# Tuning a minibinder against a bacterial RloB-like protein

The target was an RloB-like protein from bacteria, possibly a single domain of a longer chain.

Target sequence: MRKENRTYYFSVEGKTELWYLEWLQQRINAEENAKMTVKLDVKVQKNPFDRVKRLTMISKTEITHIFDYESNEEQHVKQFKSVIDNMKKAQNSGKNVKYNLGYSNFTFELWLILHRRDCSQPLNHRNQYLTLLNRAFHENFENLEQVKQEKQFKRILAALDLNDVRSAIQRSKKIMENNRTAGYKLQQYKGYAYYRENPSLSIWEQIERILVECGLQ

The binding site centered on a target loop running from S120 to N124, with R117 nearby. Helical residues Q128, L132 and R135 formed another part of the site, and loops bearing E73, Y184, R196, E197 and N198 extended it.

The binder was a 68-residue minibinder that met this surface with its first two helices.

Starting sequence: MTREELIEKLERVGRQAAKVYNQIQEAEAEIAAGEGTQETREDLALNYEVLADKLKEMAKLIEEIEKQ

Backbone model:
């Protein structure tokens, strides 16, 4: 009996998120014990509404938008909420779509670091994430732009496996539980929940769901 | 920013400062117990840098509140 194939849809803001999900697809589909194979259908599309406009939809479709909560500054909060507005607009477009929130506060690099170590510090600056990324992967990048070069980023991914993904999920859950027990106010906006306090993230939720449905978690 | 917005921001930064201070205390306890790793010591140095940045930000916010 051959494995079923299931498609999971994503919209992402940059190429590093795209390359990560392509890598994840390859790792899952290489597992002989997985219950199914996956297609991670990922498009670089900063506006979730435009993602839906370009999909041919036959049945109910779930999509996850992966993006950053950049800071608590007014402009960045407005940008974050504007993306959520477009996710909600996509759900109300007459197409049968559910849009899931996949945020990182305040950077996608948090998710990468969590594959190798805890990262629960309320860091101030992106260069502090670079410092931890260099330590976690035994690298000497001078800036995050070097990390984002295709060859360099794919080399980082090649060092990871699905056990690292499971660890990143567990470390993410610990972060979210610590935020809850610290009594931080969980923000609610148009049915989406997030913390203003870094670190916090929800990228792990759909990735965990995929692993569970594949019988790999 | 309004006075109320500045006070709210000061409280958020203060909670973050308290969090990293607790992380520093935990790391120092591990070192004192002979359980510290190289990562523990490297994180301790980073966490002091983070705390210093938070305290500087709080000082600036206090000055801005006083100007209101």

All structures and outcomes here were computed rather than measured, with each effect judged by comparing predicted interfaces. Each round applied mutations to the working design, meaning the best binder found up to that point.

## Round 1: N47->A

In the predictions, N47->A appeared to compromise binding. N47, on binder helix 2, had formed a hydrogen bond with the target's Q121, which alanine only grazed. Binder D43 gained a backbone hydrogen bond to Q121, but this apparently did not replace the lost side-chain bond. The mutation was dropped.

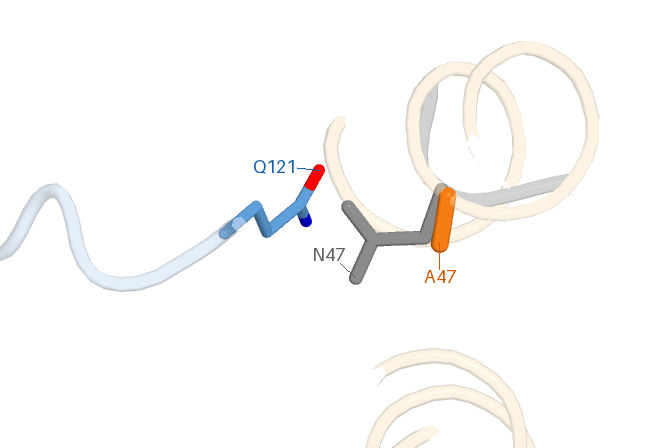
N47->A beside target Q121, with the old side chain in gray, the new one in orange and the target in blue. Only one of the repeated predictions is pictured each time, with dashes for its possible hydrogen bonds; the text follows the consensus of the predictions, so the two can differ.

## Round 2: V50->H and D53->H

After V50->H and D53->H, the binder was predicted to hold the target far more loosely than the working design did. On helix 2, V50 had rested against target P122 and L123, while D53 had hydrogen-bonded to target N124 and H125. The variant could not be placed reliably. Bulky, polar histidines may have crowded the loop, but neither could be blamed individually. Both were discarded.

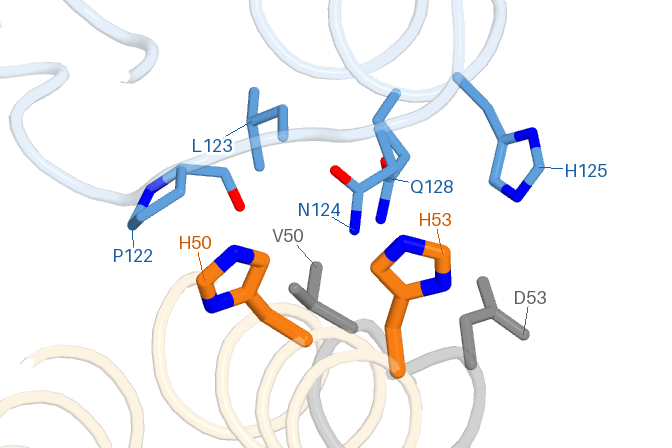
V50->H and D53->H with target P122, L123, N124, H125 and Q128.

## Round 3: V20->A

The V20->A variant was modelled as binding about as well as the working design. V20, on helix 1, had leaned on target P122, whereas alanine made no lasting contact. The salt bridge from binder E8 to target R196 also disappeared. Neither contact seemed essential, but with no gain the working design kept its valine.

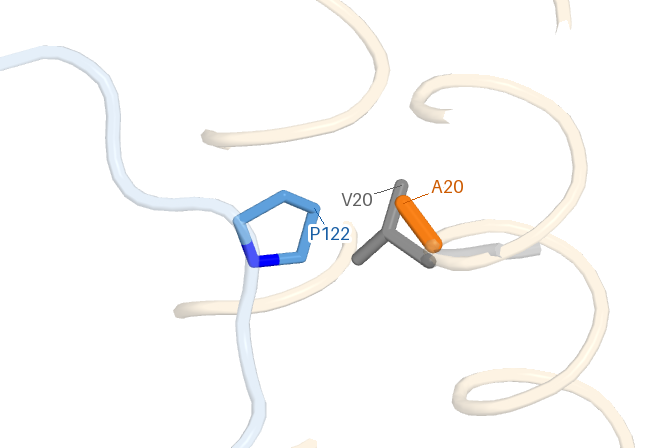
V20->A next to target P122.

## Round 4: E39->I and V50->Y

Introducing E39->I and V50->Y sharply lowered predicted binding. Both positions lay on helix 2, and no dependable arrangement of the complex emerged. Isoleucine could not supply the salt bridge that E39 had made with target R117, and tyrosine may have been too large for valine's place against target P122 and L123. This round did not separate the two effects, and neither mutation was kept.

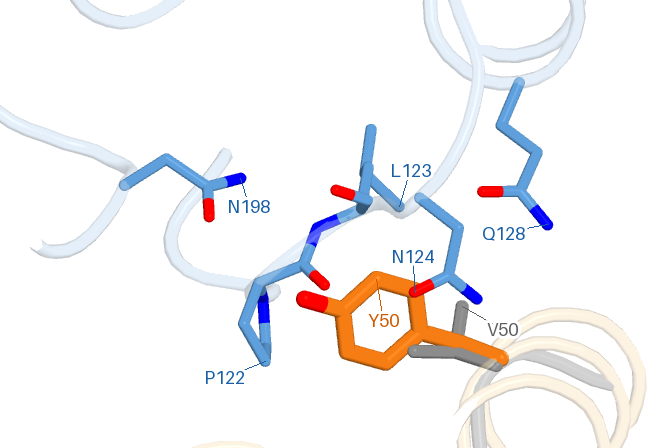
V50->Y, with the variant laid onto the earlier design's pose, near target P122, L123, N124, Q128 and N198.

## Round 5: D53->N

D53->N was expected to leave the strength of the complex about unchanged. Asparagine, similar in shape to aspartate but uncharged, still touched and hydrogen-bonded to target N124, although the bond to target H125 was lost. Binder V50 took over from K54 in packing against N124, and binder D43 gained a salt bridge with target R135. The charge at position 53 seemed dispensable, but the mutation was not adopted.

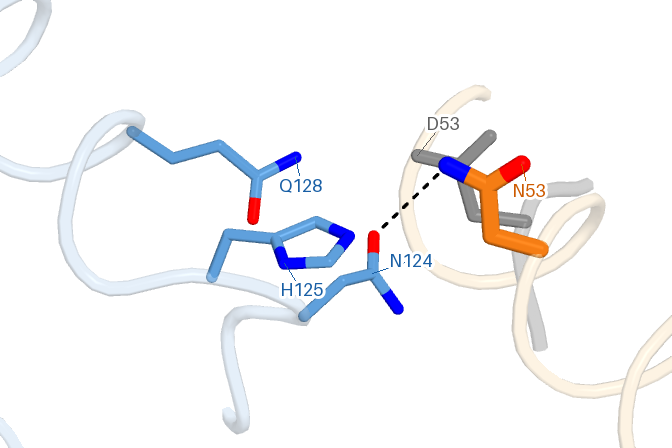
D53->N with target N124, H125 and Q128.

## Round 6: E39->P

E39->P appeared neutral for predicted binding. Proline gave up the salt bridge with target R117 and scarcely reached that residue. Binder D43 still paired with R117 and gained a bridge to target R135, which may have cushioned the loss. In hindsight, this tolerance made V50->Y the likelier source of trouble in round 4. The working design retained E39.

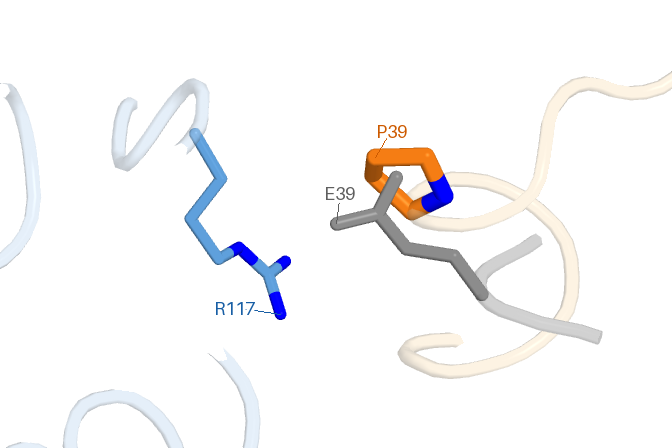
E39->P beside target R117.

## Round 7: E42->D

After E42->D, the modelled binder held the target about as tightly as the working design did. E42, on helix 2, had both lain against target R135 and formed a salt bridge with it. The shorter aspartate preserved only the packing, suggesting that the bridge contributed little, as is common for charge pairs exposed to water. E42 stayed.

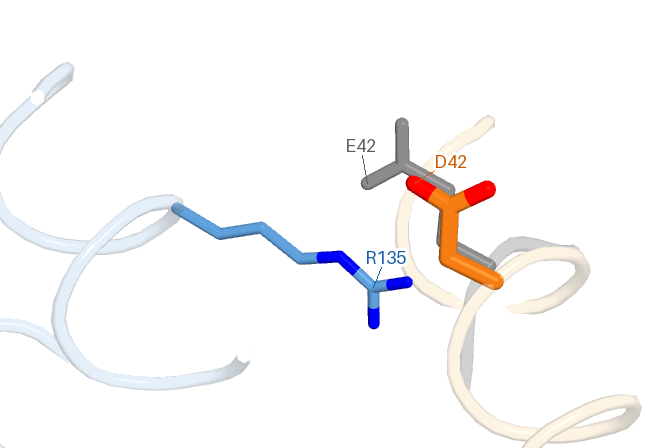
E42->D beside target R135.

## Round 8: E8->G

Set against the working design, the E8->G variant was predicted to be a roughly equivalent binder. Removing this helix 1 side chain abolished its salt bridge with target R196 and left no persistent contact. As in round 3, the interface seemed to manage without that pairing. The glycine was not carried forward.

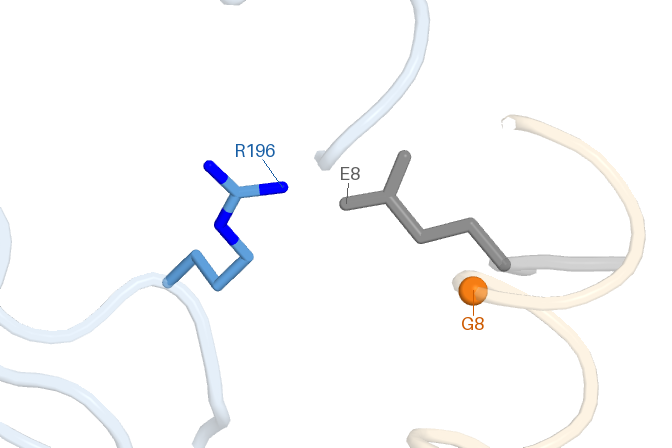
E8->G near target R196.

## Round 9: V20->A and D53->G

Introducing V20->A and D53->G raised predicted binding. A20 only brushed target P122, and G53 lost the hydrogen bonds to target N124 and H125, keeping marginal contact with N124. These losses did not explain the improvement.

V20->A alone had been neutral, so the benefit presumably came from D53->G or from the combination. Smaller residues might have let the helices settle more comfortably against the loop. Both mutations entered the working design.

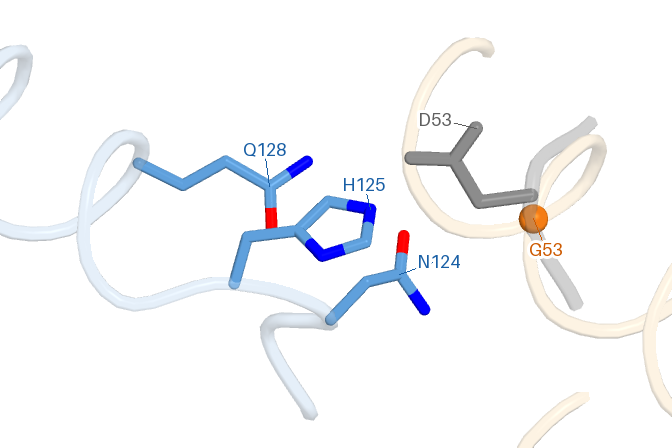
D53->G with target N124, H125 and Q128.

## Round 10: Q16->M

Q16->M was expected to strengthen the complex. On helix 1, Q16 had touched target P122 and hydrogen-bonded to target N198. Methionine surrendered that bonding but stayed against P122 and also reached target Y184 and E197. Its flexible, nonpolar side chain probably suited the proline and tyrosine rings better than an amide did.

Nearby, binder R15 gained contact with target K185, and binder K19 shifted its hydrogen bond from target S120 to N179. M16 joined the working design.

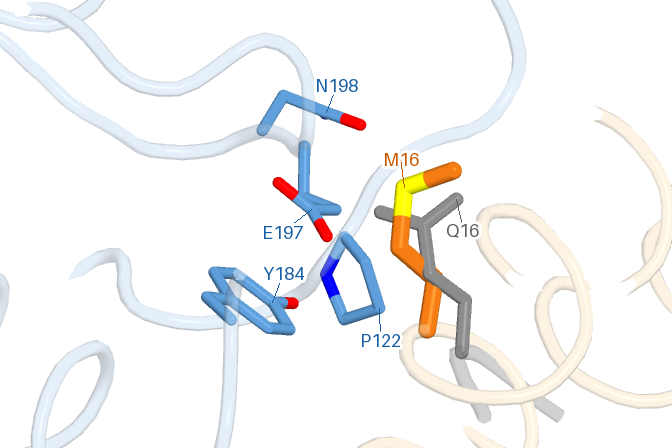
Q16->M among target P122, Y184, E197 and N198.

## Round 11: V50->Q

In the predictions, V50->Q appeared to compromise binding severely. Valine's fit against target P122 and L123 gave way to a complex with no trustworthy geometry. This time position 50 was changed alone. Together with the histidine and tyrosine variants, the result suggested that this spot needed a compact, nonpolar side chain and coped poorly with larger, more polar ones. V50 remained.

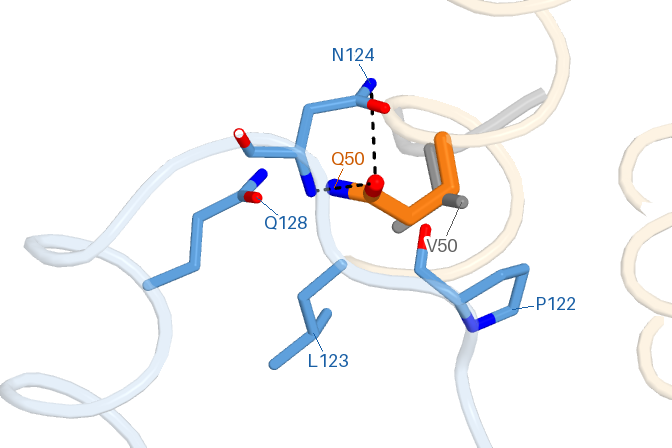
V50->Q with target P122, L123, N124 and Q128.

## Round 12: A20->W

After A20->W, the binder's computed hold on the target was far looser than that of the working design. Where alanine had hardly met target P122, tryptophan spread across target S120, Q121 and P122. However, binder R15 lost its contacts with target K185 and E197, and binder K19 lost its hydrogen bond to target N179. The large ring may have wedged helix 1 out of position, so that extra local contact came at a cost elsewhere. A20 was retained.

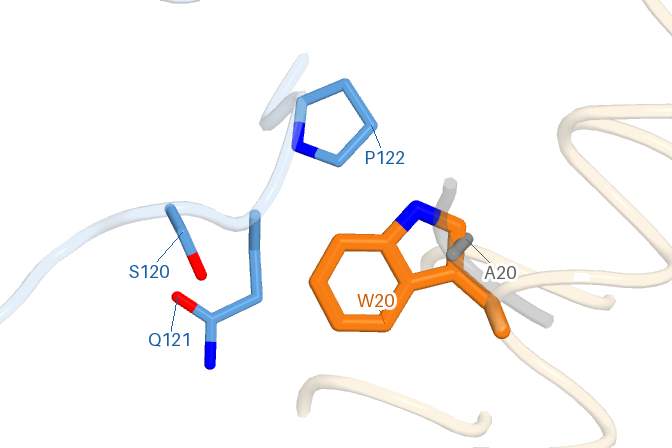
A20->W against target S120, Q121 and P122.

## Round 13: N47->A

The N47->A variant, set against the current working design, was modelled as a comparable binder. By now N47 only skimmed target Q121. Alanine made a backbone hydrogen bond to that residue, and binder D43 and L46 also gained contacts with it.

The same mutation had been harmful in round 1, plausibly because N47 then had a hydrogen bond to lose. Its effect thus depended on the surrounding sequence. The working design kept N47.

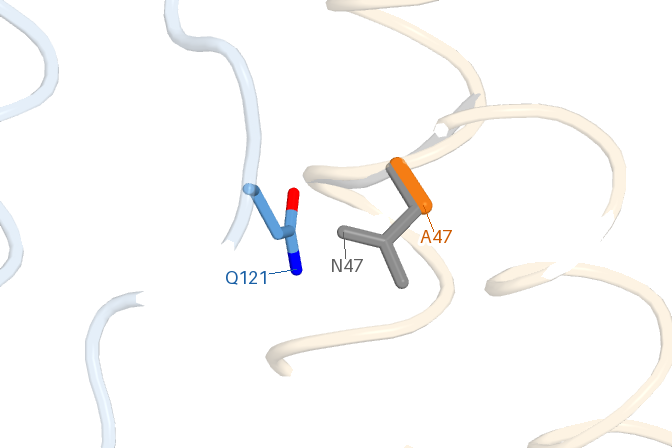
N47->A beside target Q121.

## Round 14: A20->W and E49->H

Introducing A20->W and E49->H greatly reduced predicted binding. E49, on helix 2, had hydrogen-bonded to target Q128, and A20 had sat at the edge of target P122. The variant's placement was too uncertain for new contacts to be read. Since the tryptophan alone had already caused a large loss, the histidine's effect remained unknown. Both were discarded.

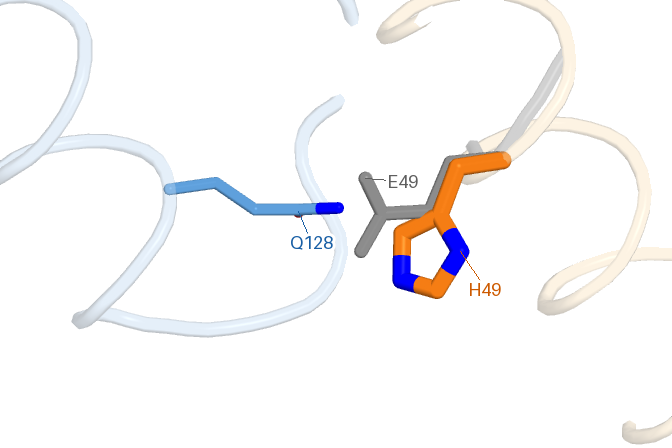
E49->H near target Q128, with the variant laid onto the earlier design's pose.

## Round 15: R12->V

R12->V was expected to make the complex stronger. R12, on helix 1, had lain against target R196 and E197, bringing its positive charge close to that of R196. Valine preserved the packing without the charge, probably relieving repulsion.

Salt bridges returned between binder E8 and target R196 and between binder K9 and target E73. The gain came even though binder R15 now approached target R196 and binder M16 lost contact with target Y184. V12 was carried forward.

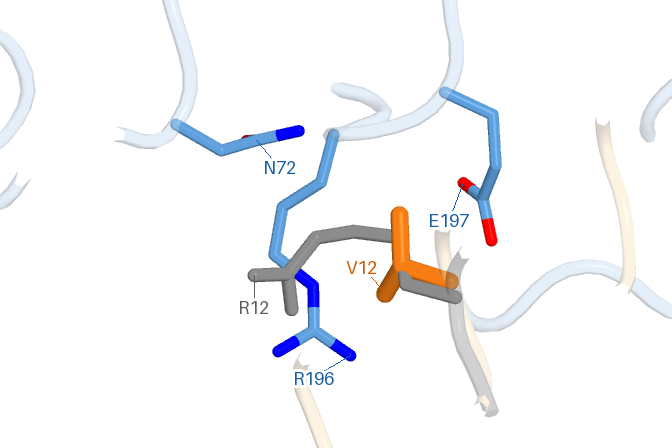
R12->V with target N72, R196 and E197.

## The resulting design

The best design combined R12->V, Q16->M, V20->A and D53->G. It was predicted to bind far better than the starting design, with a confidently modelled interface.

Final sequence: MTREELIEKLEVVGRMAAKAYNQIQEAEAEIAAGEGTQETREDLALNYEVLAGKLKEMAKLIEEIEKQ

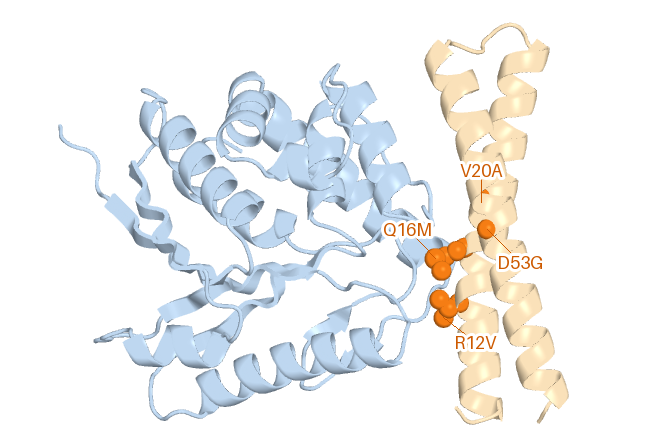
The whole final complex, with the target in pale blue, the binder in pale orange and side chains that differ from the start as orange spheres.

## What this target wants from a binder

The predictions favored nonpolar packing around target P122 and L123. On the binder, this meant a compact valine at position 50 and a flexible methionine at 16, together with L46, which was never varied, against target L123, Q128 and L132. They also favored an uncharged valine at 12, facing target R196, and small residues at 20 and 53 as a pair.

Around this core, binder K19, Q23, E49 and K54 hydrogen-bonded to the central loop, though none was tested alone. The salt bridges from binder E8, E39 and E42 each appeared dispensable, while N47 seemed to matter when it hydrogen-bonded to target Q121.

The predictions argued against larger, more polar side chains at binder position 50, a bulky ring at 20, and a positive charge at 12.